User: The target is a regulatory protein from Frankia.

Target sequence: MRVIPVNETLLTNVVAVSTATPDVDLDGKPKANRDGLPVHVVQVAVTYNGDASLLKVKVAGEPPKVSVGVPVALVGLTGTQWAMTDRHGISWSAREIRPLPAAPPPAAPPAGKN

Starting antibody Fv, with heavy (HC) and light (LC) chains each numbered sequentially: VH: QVQLVQSGAEVKKPGSSVKVSCKASGYTFTKSYINWVRQAPGQGLEWMGEIYPGNGITYYNEKFKAKATITADKSTSTAYMELSSLRSEDTAVYYCARAGKGKGYRFAYWGQGTTVTVSS VL: DIQMTQSPSSLSASVGDRVTITCRASQDVYKYLNWYQQKPGKAPKLLIYYADKLQSGVPSRFSGSGSGTDFTFTISSLQPEDIATYFCQQTMTDPYTFGGGTKVEIK

Predicted structure:
Amino acid sequence: MRVIPVNETLLTNVVAVSTATPDVDLDGKPKANRDGLPVHVVQVAVTYNGDASLLKVKVAGEPPKVSVGVPVALVGLTGTQWAMTDRHGISWSAREIRPLPAAPPPAAPPAGKN
Amino acid sequence: QVQLVQSGAEVKKPGSSVKVSCKASGYTFTKSYINWVRQAPGQGLEWMGEIYPGNGITYYNEKFKAKATITADKSTSTAYMELSSLRSEDTAVYYCARAGKGKGYRFAYWGQGTTVTVSS
Amino acid sequence: DIQMTQSPSSLSASVGDRVTITCRASQDVYKYLNWYQQKPGKAPKLLIYYADKLQSGVPSRFSGSGSGTDFTFTISSLQPEDIATYFCQQTMTDPYTFGGGTKVEIK
């Protein structure tokens, strides 16, 4: 199985830690997918079972409109395992990186704070 | 020292074809894109297409896709662009350029240009 | 295709003057914008790439700035050898389009 679907509903604290930037090849040329759509990367912090990780998540099409520190949903998250002679890793992709609405300001502190 | 040396000027009749060469030296030919750019008299620069000689994959500006054929010969470190069915509007200077390495995508090295004149 | 609008189309300035040329892209090109100098009868020469990076061997009086859609090229102190036409180019998406050029002359 080259492409592994991820259950993104088990991830918590899912936050963009970069804006969208073009994905590039080794010569610096911006990449497109098989359909000719531009590909962008967002760095996203995630938590699973108390362990924090930083993912570089690729998305094709319109670049996600995300700011640093904005909570996001990773829609259709997949991992692709790659290996070379002396290196290996996981390439992360999502169908969509959706910014989540800001929470309303918290209510006044509970009574008894004096 | 990176060099791109292009073939000499050409005078052609309408309906004929021309093949411009671009001989590369001073770097690994198969590991950088070669781009073709034209400049009609008194006009600006137009990107025509590119090739990655290592795998032979080409990308064309749709405007020139029916006009131009871009190839590369790894054994001679030479890129080619063939223009077919020449018309007077194809009169221009044609440049080859090598992409730079590293951040960004830019044309760091240029050939001297090949003037193609199409007249009856 | 991404349209590149370059201003002004020509300018005249004195030796030692600060020269500013602008380039606007019709779509976001991030920092994939380059600046070239072209003298009559010669190939273009790369001066600035990735919006603000100086190409090796290019004098430090040349600089670039901007990202997204609005970009600026500056010659801090114009020299007689800077008489040329200057072009911006986006390389975010093919076709890699150039601006219309700015002819720079000495008064």
């Amino acid at each position: 199985m080259r492409v592994i679907p991820v259950n993104e509903t088990l991830l918590t604290n899912v936050v963009a830690v970069s804006t969208a930037t073009p994905d590039v090849d080794l010569d610096g040329k911006p990449k497109a997918n098989r359909d000719g759509l531009p590909v962008h990367v967002v760095q996203v912090a995630v938590t699973y079972n108390g362990d924090a990780s930083l993912l570089k998540v690729k998305v094709a099409g319109e670049p996600p409109k995300v700011s640093v520190g904005v909570p996001v949903a990773l829609v259709g998250l997949t991992g692709t395992q790659w290996a070379m002679t002396d290196r290996h890793g996981i390439s992360w992709s999502a169908r969509e990186i959706r910014p989540l609405p800001a929470a309303p300001p918290p209510a006044a502190p509970p009574a008894g704070k004096n | 020292q990176v060099q791109l040396v292009q073939s000499g000027a050409e005078v052609k009749k309408p309906g004929s074809s021309v093949k411009v060469s671009c001989k590369a030296s001073g770097y690994t030919f198969t590991k950088s894109y070669i781009n073709w750019v034209r400049q009609a008299p008194g006009q600006g620069l137009e990107w025509m297409g590119e090739i990655y000689p290592g795998n032979g994959i080409t990308y064309y500006n749709e405007k020139f896709k029916a006009k131009a054929t871009i190839t590369a010969d790894k054994s001679t470190s030479t890129a080619y662009m063939e223009l077919s069915s020449l018309r007077s509007e194809d009169t221009a200077v044609y440049y080859c350029a090598r992409a730079g390495k590293g951040k960004g995508y830019r044309f760091a090295y240029w050939g001297q240009g090949t003037t193609v004149t199409v007249s009856s | 295709d991404i349209q590149m609008t370059q201003s002004p189309s020509s300018l005249s300035a004195s030796v030692g003057d600060r020269v500013t040329i602008t380039c606007r892209a019709s779509q976001d090109v991030y920092k994939y914008l380059n600046w070239y100098q072209q003298k009559p009868g010669k190939a273009p020469k790369l001066l600035i790439y990735y919006a603000d990076k100086l190409q090796s061997g290019v004098p430090s009086r040349f600089s670039g700035s901007g990202s997204g859609t609005d970009f600026t090229f500056t010659i801090s102190s114009l020299q007689p050898e800077d008489i040329a036409t200057y072009f911006c180019q986006q390389t975010m998406t093919d076709p890699y389009t150039f601006g219309g050029g700015t002819k720079v002359e000495i008064k």

All structures and outcomes here are computed predictions, not measurements, and real binding may differ.

What does LC Tyr32 to Phe do?

Reply: This CDR-L1 tyrosine has no contacts to assign, because the starting design cannot be placed reliably on the target. The predicted effect is strongly positive, and the mutant becomes the incumbent, the design that further mutations build on. Phe32 rests against target Pro22, Val24 and Pro30. This nonpolar patch probably welcomes a ring but makes a hydroxyl costly to bury.

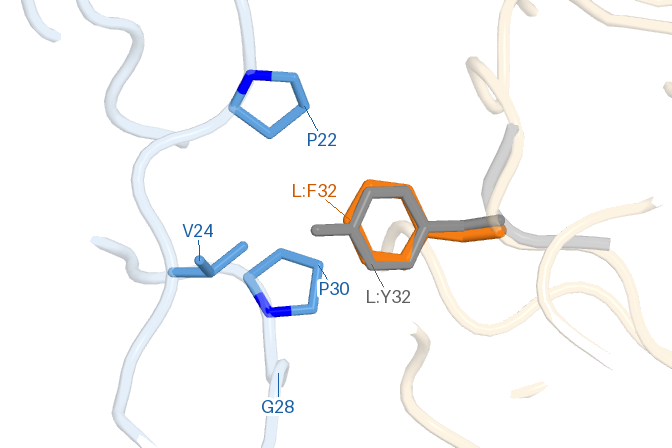
LC Tyr32 to Phe, with the old side chain gray, the new one orange, and target Pro22, Val24, Gly28 and Pro30 blue. In every panel, a dashed line is a polar contact in that particular model; the text counts only contacts that most of the models share.

User: What about HC Tyr52 to Ser?

Reply: Tyr52, in CDR-H2, only grazes target Asp27. The modelled interaction is essentially unchanged, so the incumbent stays. Serine makes no lasting contact, which suggests the ring contributes little.

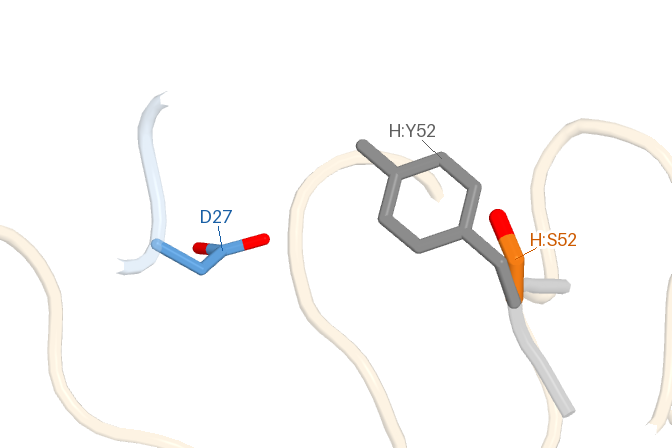
HC Tyr52 to Ser beside target Asp27.

User: And HC Gly100 to Tyr?

Reply: This CDR-H3 glycine makes marginal contact with target Asp27. The mutation is computed to be unfavorable. Tyrosine engages Asp27 no better, so the loop may be accommodating bulk for no return.

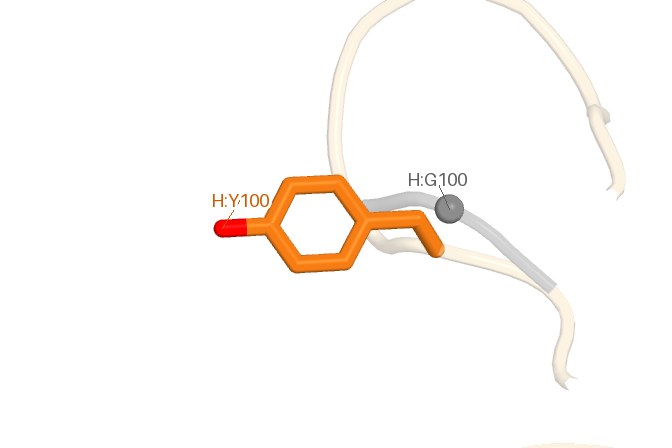
HC Gly100 to Tyr, with no target residue near enough to draw.

User: How does HC Gly104 to Pro fare?

Reply: Gly104, also in CDR-H3, brushes target Asp27 and Gly28. The modelled interaction gets much weaker, and no dependable pose remains. Proline may forbid a backbone shape the loop needs, or there may be no room for a side chain.

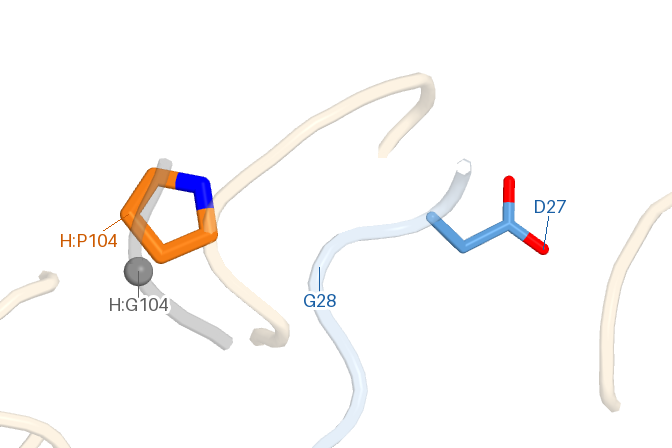
HC Gly104 to Pro near target Asp27 and Gly28.

User: What happens with HC Gly102 to Arg plus LC Pro95 to Ser?

Reply: Gly102 in CDR-H3 lightly contacts target Leu26, Asp27 and Gly28, while Pro95 in CDR-L3 has no consistent partner on the target. The predicted effect is negative. The contacts stay the same at both positions and do not explain it. Losing proline might loosen CDR-L3, but this mutant cannot separate the two mutations.

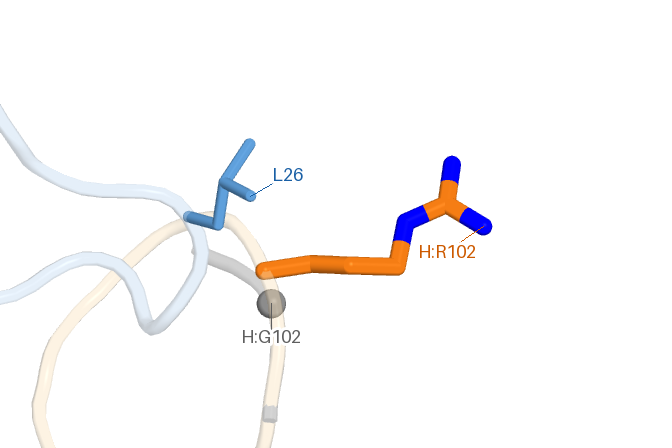
HC Gly102 to Arg beside target Leu26.

User: And HC Tyr59 to Glu with LC Tyr30 to Asn?

Reply: Tyr59 in CDR-H2 just reaches target Lys29. Tyr30 in CDR-L1 lies against target Pro22 and hydrogen-bonds to target His40. The pair is computed to be about neutral and is not kept. Glu59 forms no salt bridge with Lys29, remaining at its fringe, and Asn30 keeps the Pro22 packing without the hydrogen bond. That bond may be dispensable, unless the two mutations offset each other.

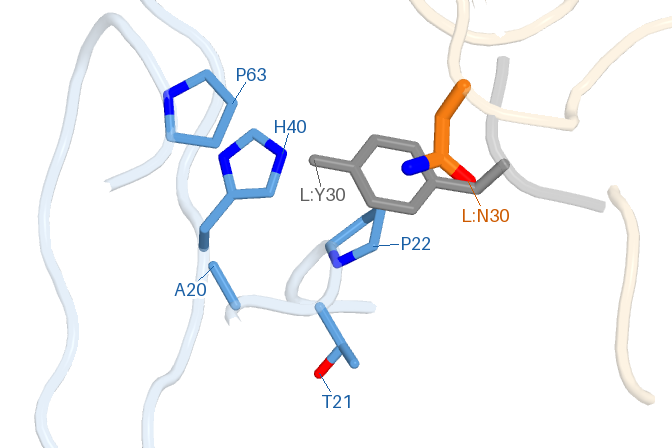
LC Tyr30 to Asn among target Ala20, Thr21, Pro22, His40 and Pro63.

User: What about HC Ser32 to Asn with HC Lys101 to Arg?

Reply: Ser32 in CDR-H1 skims target Asp27, and Lys101 in CDR-H3 forms a salt bridge with it. The modelled interaction gets weaker. Asn32 keeps the faint contact and Arg101 keeps the bridge, so the contacts give no clear cause.

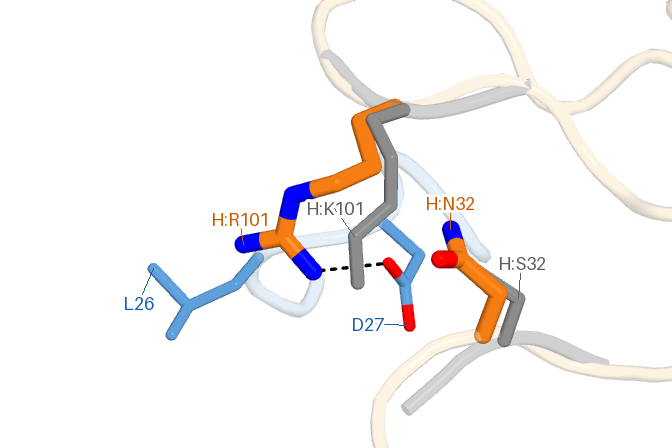
HC Lys101 to Arg and HC Ser32 to Asn near target Leu26 and Asp27.

User: What do HC Glu50 to Gln and HC Gly100 to Tyr do together?

Reply: Glu50 in CDR-H2 makes a salt bridge with target Lys29, and Gly100 sits at the edge of target Asp27. This combination is computed to be unfavorable. Neutral Gln50 only grazes Lys29, and Tyr100 gains nothing. Losing the charge pair plausibly hurts, but Tyr100 is unfavorable alone, so the share due to Gln50 is unknown.

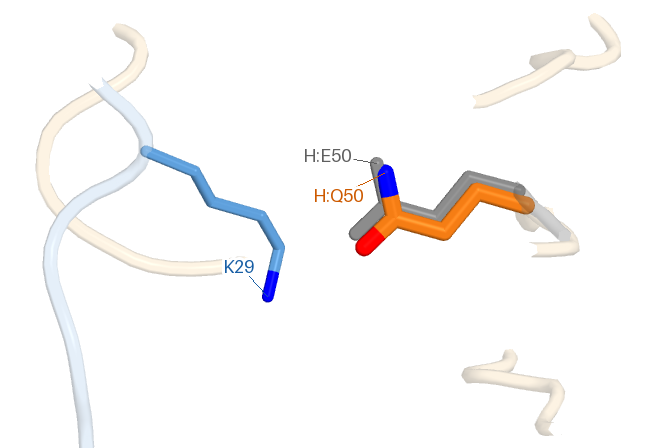
HC Glu50 to Gln beside target Lys29.

User: What does HC Gly104 to Gln do?

Reply: In the incumbent, this glycine lies lightly against target Asp27 and Gly28. The predicted effect is strongly negative, and the antibody no longer settles into a reliable position. Flexible glutamine fails much as rigid proline does, which suggests that the loop needs either glycine's small size or the backbone angles it allows.

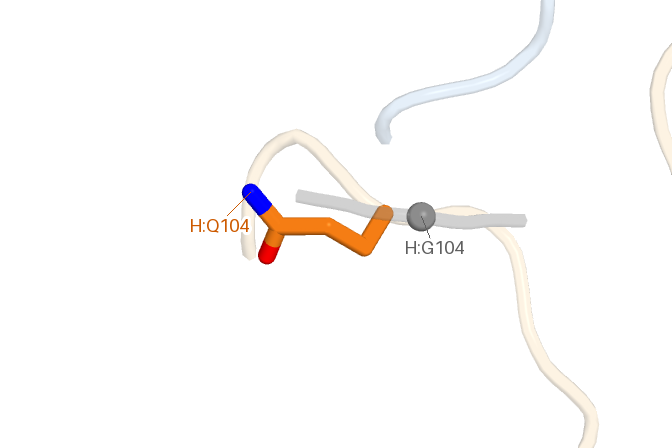
HC Gly104 to Gln, with no target residue near enough to draw.

User: How about HC Tyr52 to Arg with LC Asp94 to Tyr?

Reply: Tyr52 has its slight contact with target Asp27, and Asp94 in CDR-L3 has no stable hold on the target. The predicted effect is positive, and both mutations join LC Phe32 in the incumbent. Arg52 forms a salt bridge with Asp27, while Tyr94 hydrogen-bonds to target Lys29 and leans on target Ala32. These gains appear to outweigh the lost packing of HC Tyr105 against target Gly28, though neither mutation can be credited alone.

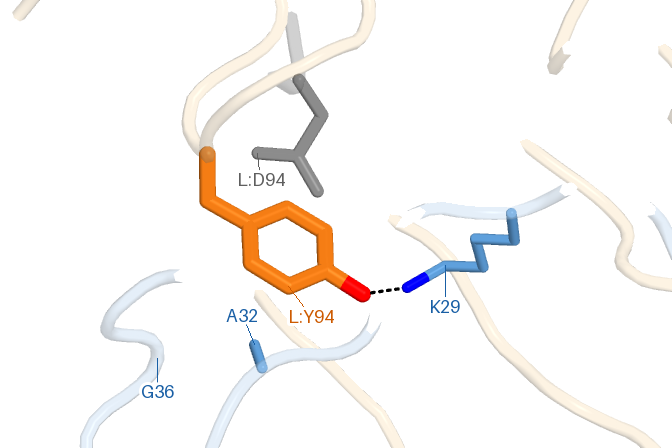
LC Asp94 to Tyr near target Lys29, Ala32 and Gly36.

User: And HC Gly102 to Arg by itself?

Reply: Gly102 now skims target Asp27 and Gly28. The modelled interaction gets stronger, making this mutant the incumbent. The backbone of Arg102 hydrogen-bonds to the backbone of Asp27, while HC Arg52 loses its salt bridge with Asp27 and HC Tyr33 loses a hydrogen bond to target Asp25. Since the new bond joins main chains, arginine may help by shifting the loop's shape more than by pairing charges. Its earlier unfavorable result could reflect either the accompanying LC Pro95 to Ser or the absence of HC Arg52 and LC Tyr94.

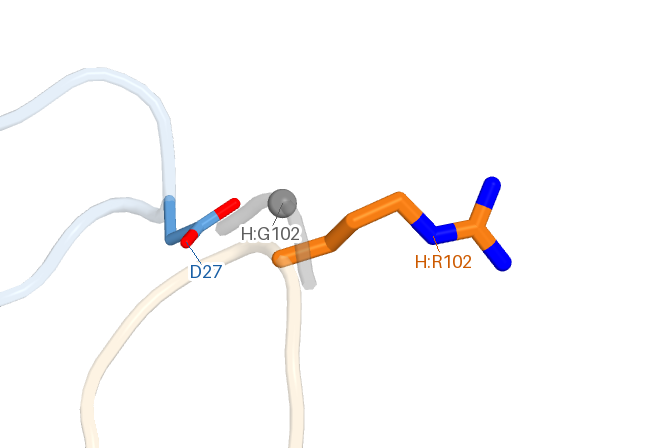
HC Gly102 to Arg beside target Asp27.

User: What happens with LC Phe32 to Glu?

Reply: Phe32 sits on target Pro22, Val24 and Pro30. The mutation is computed to be highly unfavorable, leaving no trustworthy arrangement of the complex. Glutamate removes the ring and would bring a charge to a nonpolar patch, where shedding its water is probably too costly.

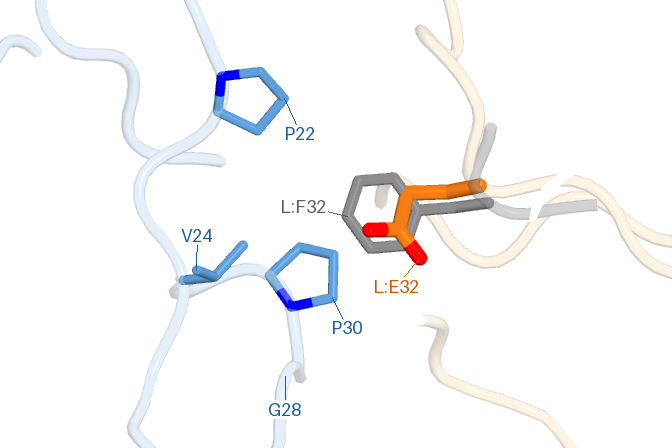
LC Phe32 to Glu near target Pro22, Val24, Gly28 and Pro30.

User: How does HC Tyr33 to Asn with LC Phe32 to Val fare?

Reply: Tyr33 in CDR-H1 lies along target Lys29, and Phe32 covers target Pro22, Val24 and Pro30. The modelled interaction gets far weaker, and the pose becomes too uncertain to assign contacts. Valine is nonpolar but may be too short to span the patch, and asparagine offers the lysine no broad face to rest on. Either loss, or both, could be responsible.

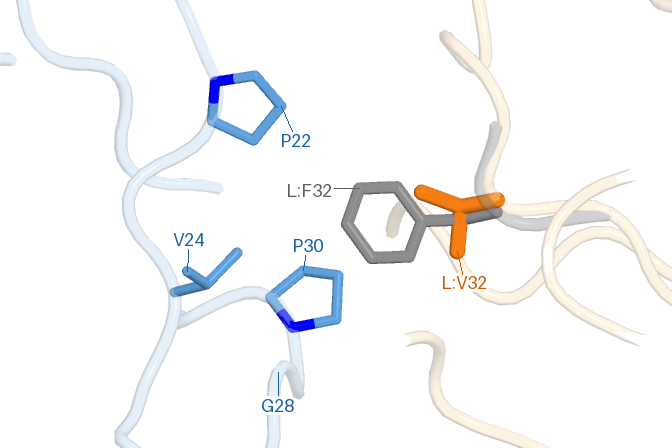
LC Phe32 to Val, laid onto the incumbent's pose, near target Pro22, Val24, Gly28 and Pro30.

User: What about HC Glu50 to Tyr?

Reply: Glu50 still holds target Lys29 in a salt bridge. Here the predicted effect is negative. Tyr50 hydrogen-bonds to Lys29 and packs against it, and the surrounding contacts shift. HC Tyr33 regains its bond to target Asp25 and meets target Asp27, and LC Tyr94 now rests on Lys29. However, hydrogen bonds are lost from HC Tyr59 to the backbone of target Asn33, from HC Arg102 to Asp27, and from LC Tyr96 to Lys29. The added contacts apparently cannot replace those bonds and the charge pair, which is also consistent with the Gln50 mutant.

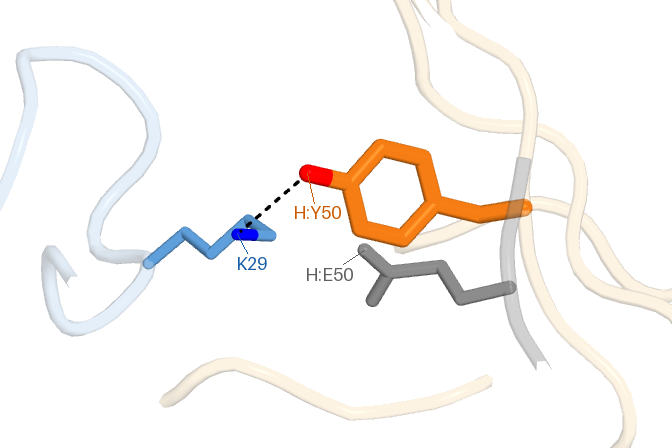
HC Glu50 to Tyr beside target Lys29.

User: And HC Lys103 to Pro with LC Tyr94 to Leu?

Reply: Lys103 in CDR-H3 shares a main-chain hydrogen bond with target Asp27. Tyr94 hydrogen-bonds to target Lys29 and lies against target Ala32 and Gly36. The pair is computed to be unfavorable. Pro103, which has no backbone NH to donate, loses steady contact, and Leu94, lacking a hydroxyl, only brushes Ala32 and Gly36. HC Arg52 recovers its salt bridge with Asp27, but HC Tyr59 loses its hold on target Asn33 and Gly36. Each mutation removes a hydrogen bond, so both may contribute.

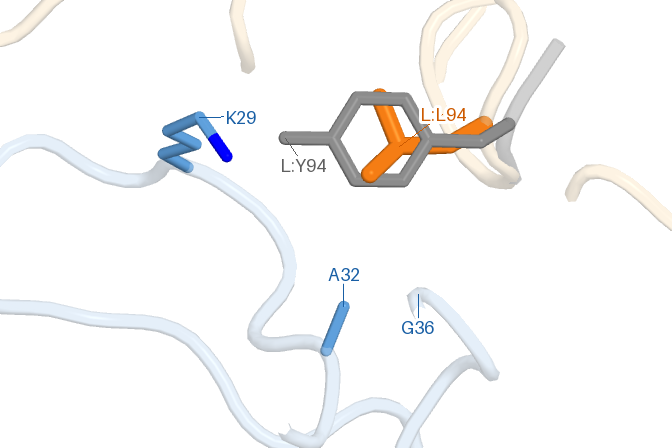
LC Tyr94 to Leu near target Lys29, Ala32 and Gly36.

User: What do LC Phe32 to Tyr and LC Tyr94 to Pro do together?

Reply: Phe32 contacts target Pro22, Val24 and Pro30, while Tyr94 engages target Lys29, Ala32 and Gly36. The predicted effect is strongly negative, and no well-defined pose survives. Tyr32 restores the hydroxyl of the starting design, which also cannot be placed, so it is a likely cause. Proline may add to the damage by removing the Tyr94 contacts or bending CDR-L3.

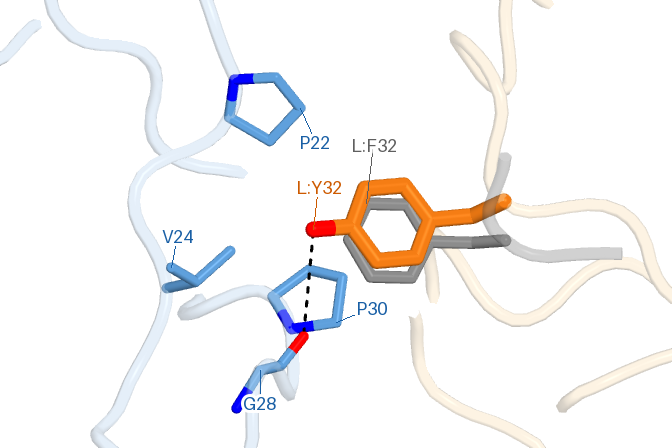
LC Phe32 to Tyr near target Pro22, Val24, Gly28 and Pro30.

User: Which design is best overall, and what does this target want from a binder?

Reply: The best is the incumbent carrying LC Tyr32 to Phe, LC Asp94 to Tyr, HC Tyr52 to Arg and HC Gly102 to Arg. Its modelled interaction is far stronger than that of the starting design, and its interface is predicted with confidence.

Final sequence: VH: QVQLVQSGAEVKKPGSSVKVSCKASGYTFTKSYINWVRQAPGQGLEWMGEIRPGNGITYYNEKFKAKATITADKSTSTAYMELSSLRSEDTAVYYCARAGKRKGYRFAYWGQGTTVTVSS VL: DIQMTQSPSSLSASVGDRVTITCRASQDVYKFLNWYQQKPGKAPKLLIYYADKLQSGVPSRFSGSGSGTDFTFTISSLQPEDIATYFCQQTMTYPYTFGGGTKVEIK

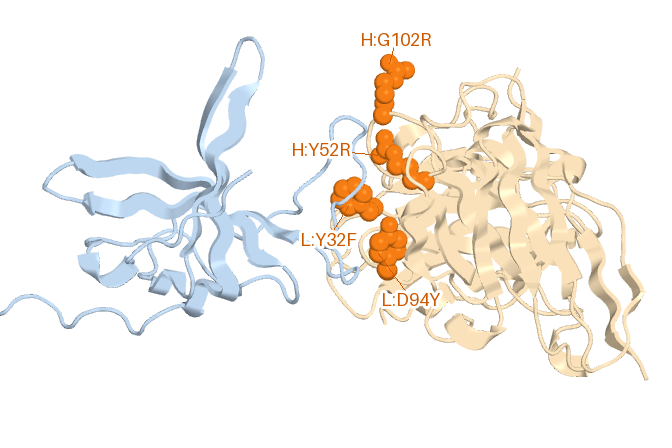
The whole final complex, with the target pale blue, the binder pale orange and the side chains that differ from the start as orange spheres.

The predictions favor a nonpolar aromatic ring at LC position 32, against target Pro22, Val24 and Pro30. Around it, LC Met92 rests on the same prolines, LC Thr93 meets target Pro38, and LC Tyr30 contacts target Pro22 and His40, though its hydrogen bond may be optional.

At target Lys29, they favor an acidic partner surrounded by tyrosines. HC Glu50 supplies the salt bridge, HC Tyr33 and Tyr105 pack against the lysine, and LC Tyr94 and Tyr96 hydrogen-bond to it. Nearby, HC Tyr59 reaches target Asn33 and Gly36.

At target Asp27, they favor backbone pairing through HC Arg102 and Lys103, with glycine kept at HC positions 100 and 104. The salt bridge from HC Arg52 is absent in the best design and appears unnecessary.

They disfavor a hydroxyl or a negative charge at LC position 32, replacing the acid at HC position 50, tyrosine at HC position 100, and proline or glutamine at HC position 104. Proline at HC position 103 and smaller side chains at HC position 33 or LC positions 32 and 94 also look risky, though that evidence comes only from paired mutations.